# Reshaping a minibinder against a putative pre-16S rRNA nuclease

A phenylalanine on a strand of the target, a putative pre-16S rRNA nuclease, lay beneath a cluster of side chains from the starting minibinder. On one side of it ran a loop bearing a histidine and an aspartate. On the other, helices offered a mix of nonpolar and charged groups.

Target sequence: MSQSRVMGIDHGKKRVGLALSDPNCKHAFPLEAVAAKDRFKLLSRLQELVTEHGVGEVVVGLPLTMMGEVGPQAQKAQEFAERLRRKLGEGVSVELWDERLSSAQADRGRGAAVDSKDGTRDMMAAVVILQSFLDRKANR

Starting binder, 67 residues: QPPPKRYTLAELKELVKSGNPDSFSEIRRAYRQLRKSVPPSEMPELVKVMKELHKLYEAAYAREEAQ

The predicted pose of the binder on its target:
Amino acid sequence: MSQSRVMGIDHGKKRVGLALSDPNCKHAFPLEAVAAKDRFKLLSRLQELVTEHGVGEVVVGLPLTMMGEVGPQAQKAQEFAERLRRKLGEGVSVELWDERLSSAQADRGRGAAVDSKDGTRDMMAAVVILQSFLDRKANR
Amino acid sequence: QPPPKRYTLAELKELVKSGNPDSFSEIRRAYRQLRKSVPPSEMPELVKVMKELHKLYEAAYAREEAQ
Repeated sequence: MSQSRVMGIDHGKKRVGLALSDPNCKHAFPLEAVAAKDRFKLLSRLQELVTEHGVGEVVVGLPLTMMGEVGPQAQKAQEFAERLRRKLGEGVSVELWDERLSSAQADRGRGAAVDSKDGTRDMMAAVVILQSFLDRKANR
Repeated sequence: QPPPKRYTLAELKELVKSGNPDSFSEIRRAYRQLRKSVPPSEMPELVKVMKELHKLYEAAYAREEAQ
């Protein structure tokens, strides 16, 4: 019996990075990066991908400050997750995932001096977020 | 105890090219290491390799579902 796939999201300023799990929800893979500028186009694209890939759960990175507080970036991720949740409806769960539980925050800091124009770094951040979520589920 | 194996991007590409699902735990270890160690200029190639792996897993899954 196939399981619904999980999508991971890194909500960046310029681009939103996307990752997708395999059908058995064990491994995260890069999917694409989507421009963040036009909110309607972004949400429409995400709904298309969720439908196309049979996604049942979405995990959005929550970039807390080093002190564990909700700063401006985390607030934007929370707002994005809320809008996405309304767009996707009850058939797809949307959860925030503390990036300190993964290496996503440290990896982004390591590569901050180099900007990838093709969304590569955004996609890989999403992979790290999603893989952390999948690993925790496997250990339960 | 032996030191952890150090993977190159070329080795990861060969593991993925083999298409052997039994290699995925090794592929995952190699990917995690390379993600942290490859220079940013090589990250696009790493992404391409992982997308190829994803396609192989989806195809294998689809074949199993058809049976």

All structures and outcomes here were computed from models of the interface rather than measured.

The binder's third helix covered that phenylalanine, target Phe29, while its second helix reached target His27 and the helical surface around Met124. Each mutant was made from the best design so far, called the baseline, and compared with it.

## The edge beside target His27

R28M was predicted to leave the binder holding the target more tightly, and it became the baseline. Binder Arg28, on the second helix, had rested against target His27 and formed a salt bridge with Asp135. Methionine gave up the bridge but kept His27 and reached Phe29, suggesting that covering these rings was worth more than the charge pair. Binder Tyr57 also gained a hydrogen bond to target Asp22.

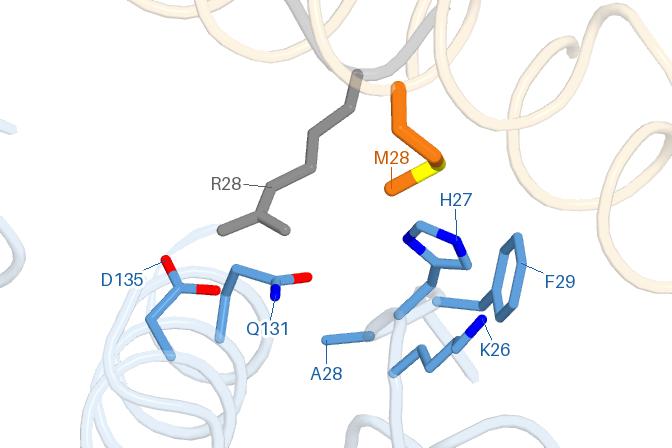
R28M, with the old side chain in gray, the new one in orange and target residues, including His27, Phe29 and Asp135, in blue. Here and below, any dashes link polar atoms that lie close in one sampled model; only those that persist from model to model count as bonds in the text.

Relative to that baseline, M28H/E64K was modelled to bind better, and both mutations were kept. Binder His28 preserved the methionine's packing and added hydrogen bonds to target His27 and the Ala28 backbone, while binder Tyr57 switched its hydrogen bond to target His27. Binder position 64 made no lasting contact either way, so a ring able to both pack and hydrogen-bond was the likelier explanation, though it was not tested alone.

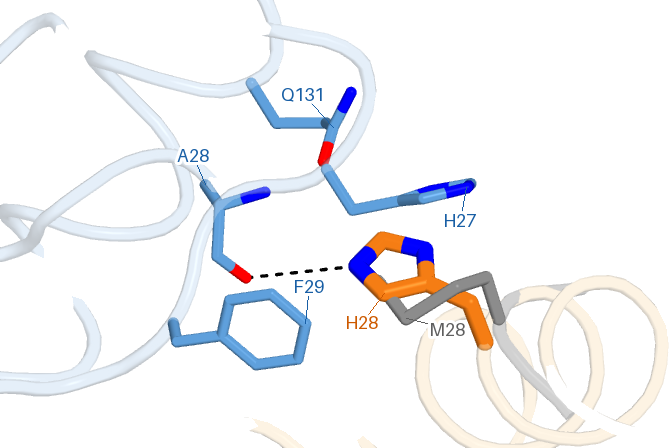
M28H beside target His27, Ala28, Phe29 and Gln131.

## The surfaces around target Phe29 and Asp107

After H54A/Y57F, the binder was expected to bind more loosely, and the baseline stood. On the third helix, binder Ala54 still touched target Phe29 but fell short of Leu20. Binder Phe57, lacking the tyrosine hydroxyl, lost the hydrogen bond to target His27 and the contact with Asp22. Either trimmed side chain could have been responsible.

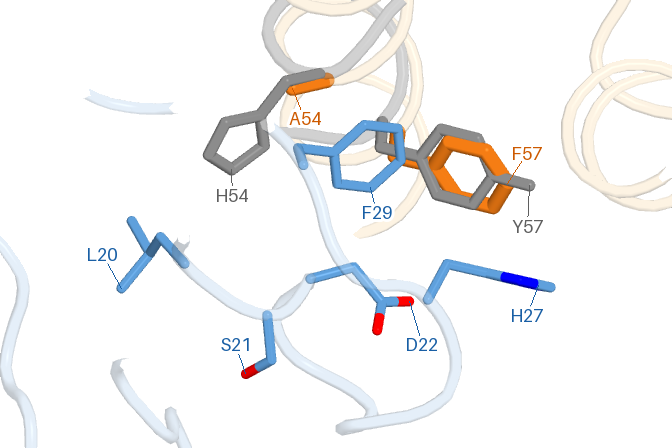
H54A/Y57F near target Leu20, Asp22, His27 and Phe29.

R35D/Y57F/E65K weakened predicted binding and was set aside. Binder Arg35, on the second helix, had formed a salt bridge with target Asp107 and lain against Met124 and Val128. Aspartate lost Val128 and brought a negative charge close to Asp107, a plausible source of repulsion. Binder Phe57 again lacked the bond to target His27, and binder position 65 stayed out of contact.

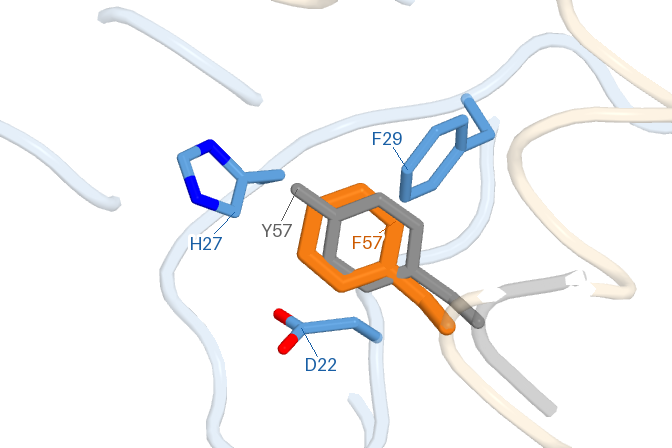
Y57F beside target Asp22, His27 and Phe29.

Compared with the baseline, R32M/S37T/H54L was computed to bind better, and all three mutations were carried forward. Binder Met32 gave up a salt bridge with target Asp135, kept Gln131 and added nonpolar contact with Val127. Binder Leu54 stayed on target Phe29 while exchanging Leu20 for Asp22, and binder position 37 had no steady partner. Better hydrophobic packing at either contacting position may have helped.

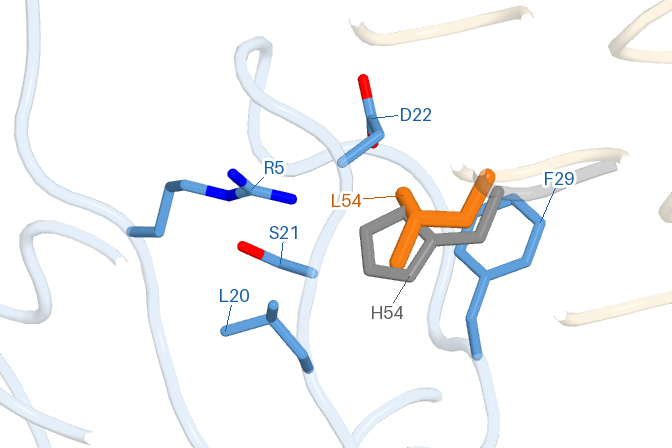
H54L among target Arg5, Leu20, Asp22 and Phe29.

After R35W/L54P/E58I, the binder was predicted to bind far more loosely, so the mutant was dropped. Binder Trp35 lay against target Asp107 but lost arginine's salt bridge to it and hydrogen bond to Ser103. Binder Ile58 likewise lost glutamate's bridge to target Arg5. Binder Pro54 kept only target Phe29, and proline may also have strained the third helix because it lacks a backbone hydrogen-bond donor.

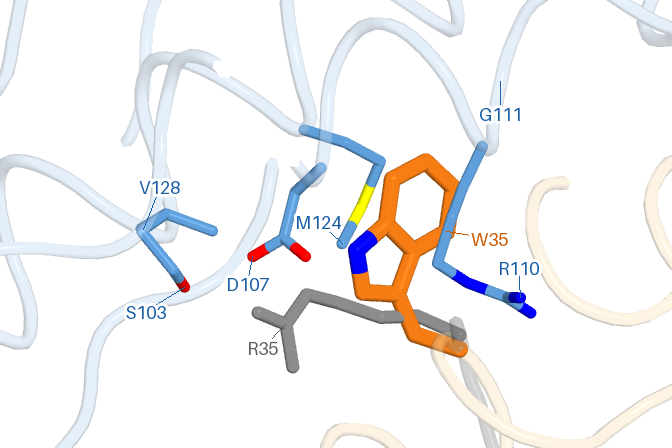
R35W near target Ser103, Asp107, Arg110 and Met124.

R35K/L54M left modelled binding far weaker and was discarded. Binder Lys35 retained the bridge to target Asp107 but lost Ser103 and Val128, while binder Met54 traded target Asp22 for Leu20. Positive charge alone may have been insufficient, since arginine's broad guanidinium group can reach several partners at once, but the methionine could also have contributed.

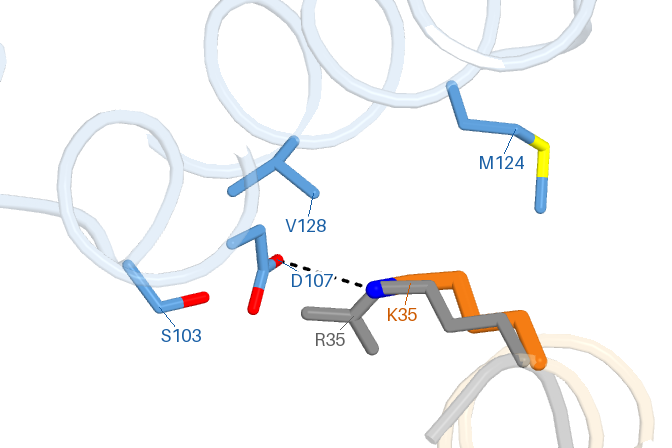
R35K beside target Ser103, Asp107, Met124 and Val128.

## Along the third helix, from target Arg5 to Thr120

Against the baseline, P44T/Y57F/E58Y was expected to bind far worse and was not kept. Binder Tyr58 only grazed target Arg5, losing the salt bridge and the contact with Pro23. Binder Phe57 retained only target Phe29, and binder position 44 remained marginal. Together, these changes suggested a loosened hold on the target's loop.

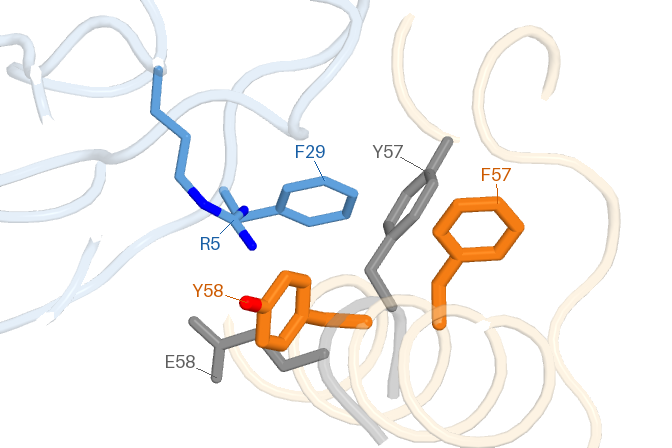
Y57F/E58Y near target Arg5 and Phe29, with the old binder laid onto the new pose.

After R35V/V47W, computed binding was far looser, and the baseline remained. Binder Val35 kept only target Met124, with no polar group for Ser103 or Asp107. Binder Val47 had nestled among target Pro30, Met123 and Met124, whereas tryptophan lost Met124. Nearby, binder Lys51 lost its hydrogen bond to the backbone of target Leu31, perhaps because the large ring held the surfaces apart.

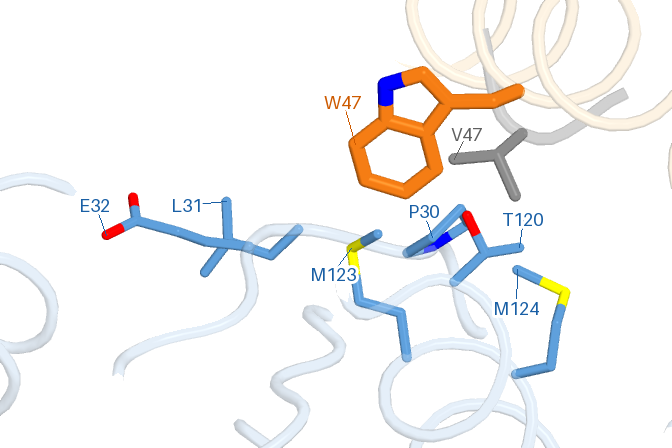
V47W among target Pro30, Leu31, Met123 and Met124.

L54I/Y57F was predicted to leave the binder far less tightly bound and was rejected. Binder Ile54 touched target Leu20 and Leu31 as well as Phe29, but binder Phe57 slipped off target His27 and Phe29 toward Pro23. Binder Met32 also lost its packing. Isoleucine branches closer to the backbone than leucine, which may have shifted how the helices sat.

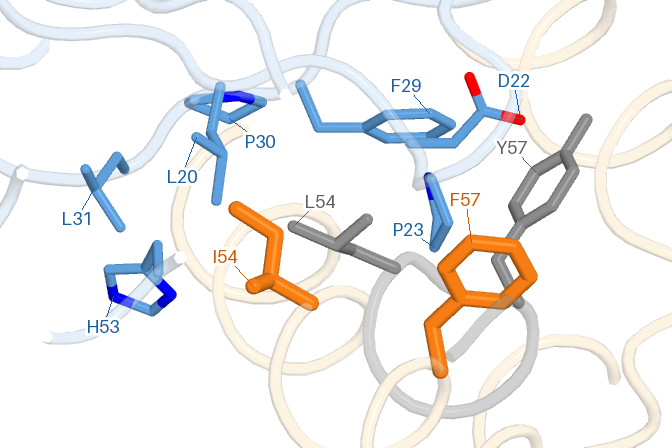
L54I/Y57F near target Leu20, Asp22, Pro23, Phe29 and Leu31.

Relative to the baseline, Y57H/E58Q was modelled to bind far worse and went no further. The smaller binder His57 kept target Asp22 but lost His27 and Phe29. Neutral binder Gln58 hydrogen-bonded to target His53 instead of pairing with Arg5. That new bond apparently could not make up for the lost ring packing and salt bridge.

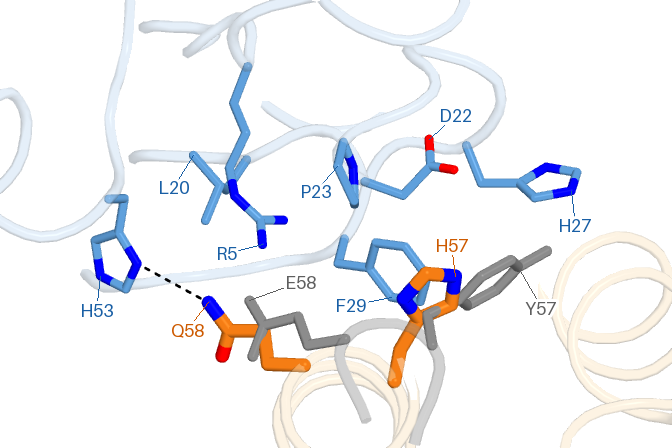
Y57H/E58Q with target Arg5, Asp22, His27, Phe29 and His53.

After S41L/L54F, the binder was expected to bind more loosely, leaving the baseline unchanged. Binder Leu41 made a new contact with target Val114, and binder Phe54 covered target Leu20 and Phe29 but left Asp22. Meanwhile, binder Glu58 lost its packing against target Arg5 and Pro23. The bulkier ring may have disturbed this neighbor one helical turn away.

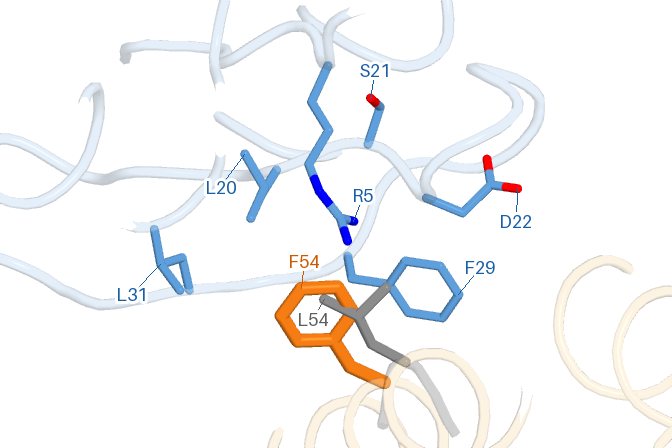
L54F among target Arg5, Leu20, Asp22 and Phe29.

A30G/P44A tightened predicted binding and became the baseline. Binder position 30 had no steady target contact before or after. Binder Ala44 merely brushed target Asp118 and Thr120, much as proline had brushed Thr120. Binder Val47 did gain contact with target Thr120, and removing a proline may have relaxed the third helix, but the contacts explained little of this result.

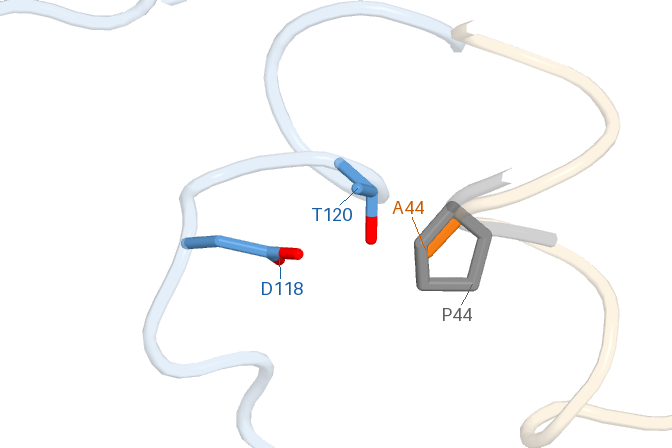
P44A near target Asp118 and Thr120.

Compared with this baseline, M43S/L54Y was computed to bind worse and was dropped. Binder Met43 had lain against target Thr120 and Met124, which the short serine scarcely reached, and binder Arg35 and Met50 also lost target Met124. Binder Tyr54 gained a hydrogen bond to target Arg5 and exchanged Asp22 for Leu20. Uncovering the target methionine, or crowding from the tyrosine, may have outweighed that bond.

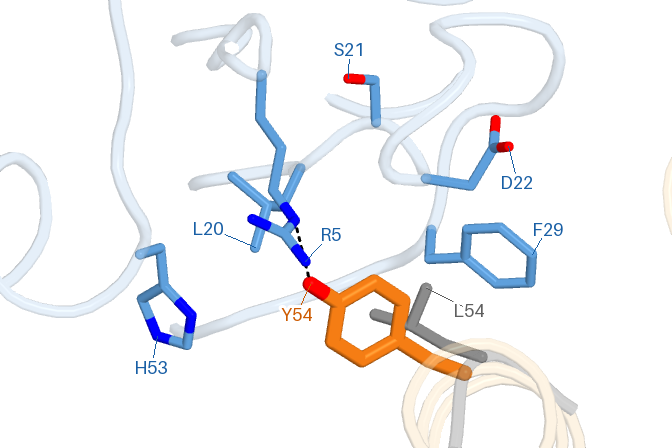
L54Y beside target Arg5, Leu20, Asp22 and Phe29.

## The patch between target Pro30 and Met124

After V47L/Y61E, the binder was predicted to bind about as before, so the baseline was retained. Binder Leu47 met target Pro30, Thr120, Met123 and Met124, just as valine had. Binder Glu61 kept target Pro23 and replaced tyrosine's packing against Asn24 with a hydrogen bond. Both mutations seemed tolerated, although opposing effects could have cancelled.

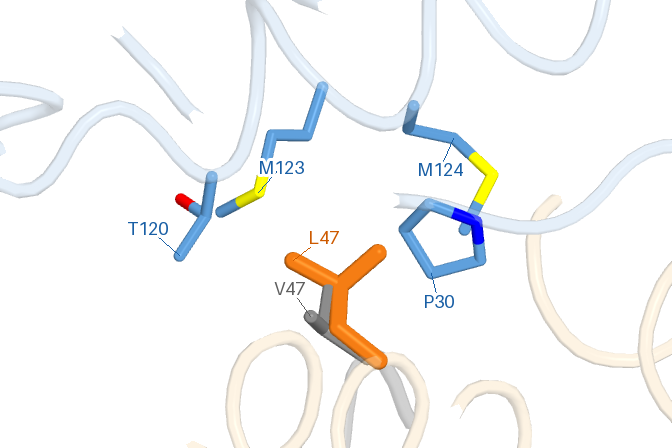
V47L among target Pro30, Thr120, Met123 and Met124.

R35Y/V47Y/K51L left modelled binding far weaker and was discarded. Binder Tyr35 offered target Asp107 a hydrogen bond in place of a salt bridge and lost Ser103 and Val128. Binder Tyr47 lost target Thr120 and Met124, and binder Leu51 lost the bond to the backbone of target Leu31. Missing polar anchors and an oversized ring were both plausible causes.

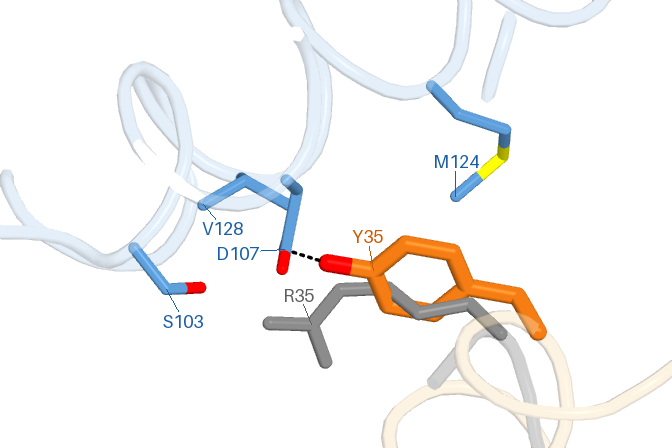
R35Y beside target Ser103, Asp107, Met124 and Val128.

## The loop from target Asp22 to His27

Relative to the baseline, Y57F/A60D was expected to bind better, and both mutations were kept. Binder Phe57 lost its hydrogen bond to target His27 but stayed against Asp22, His27 and Phe29, while binder Ser25 gained a bond to target His27. Binder position 60 made no steady contact, so the source of the gain remained unclear. The hydroxyl appeared dispensable here, and the earlier mutants containing Y57F may have suffered from their other mutations.

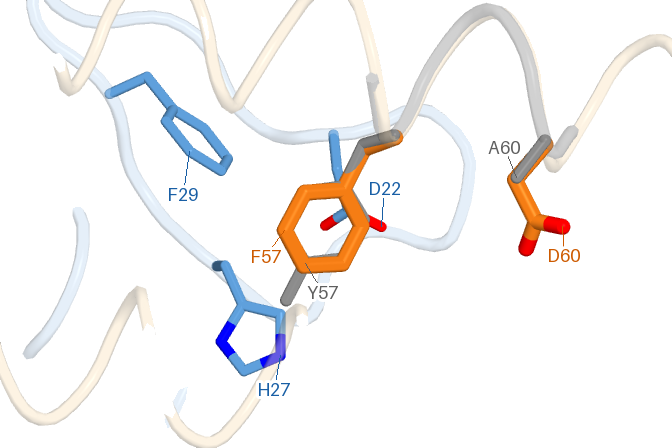
Y57F/A60D with target Asp22, His27 and Phe29.

## The interface as a whole

That mutant was the best design overall, predicted to bind far better than the start and with a confidently modelled interface. It carried R28H/A30G/R32M/S37T/P44A/H54L/Y57F/A60D/E64K.

Final binder: QPPPKRYTLAELKELVKSGNPDSFSEIHRGYMQLRKTVPPSEMAELVKVMKELLKLFEADYARKEAQ

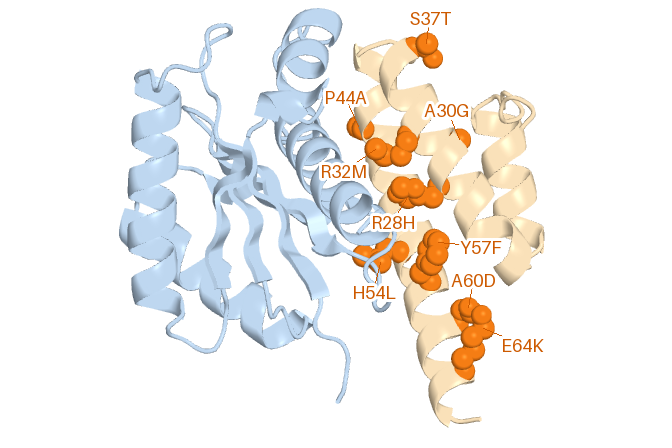
The final complex, with the target in pale blue, the binder in pale orange and side chains that differ from the start as orange spheres.

The predictions favored a binder that surrounded target Phe29 and His27 with well-fitted side chains: histidine at binder position 28 for packing and hydrogen bonding, leucine at 54, and phenylalanine or tyrosine at 57. Over the target's helices, they favored methionines at binder positions 32 and 43 and a modest aliphatic residue, valine or leucine, at 47. Polar anchors framed this packing, with binder Arg35 engaging target Ser103 and Asp107, binder Lys51 the backbone of target Leu31, and binder Glu58 target Arg5.

The predictions disfavored mutants that replaced those anchors, even with similar residues, as well as those with an aromatic ring at binder position 47, serine at 43, histidine at 57 or a substitute for Leu54. Because nearly all mutations came in groups, these preferences remained inferences, best supported where several different mutants agreed.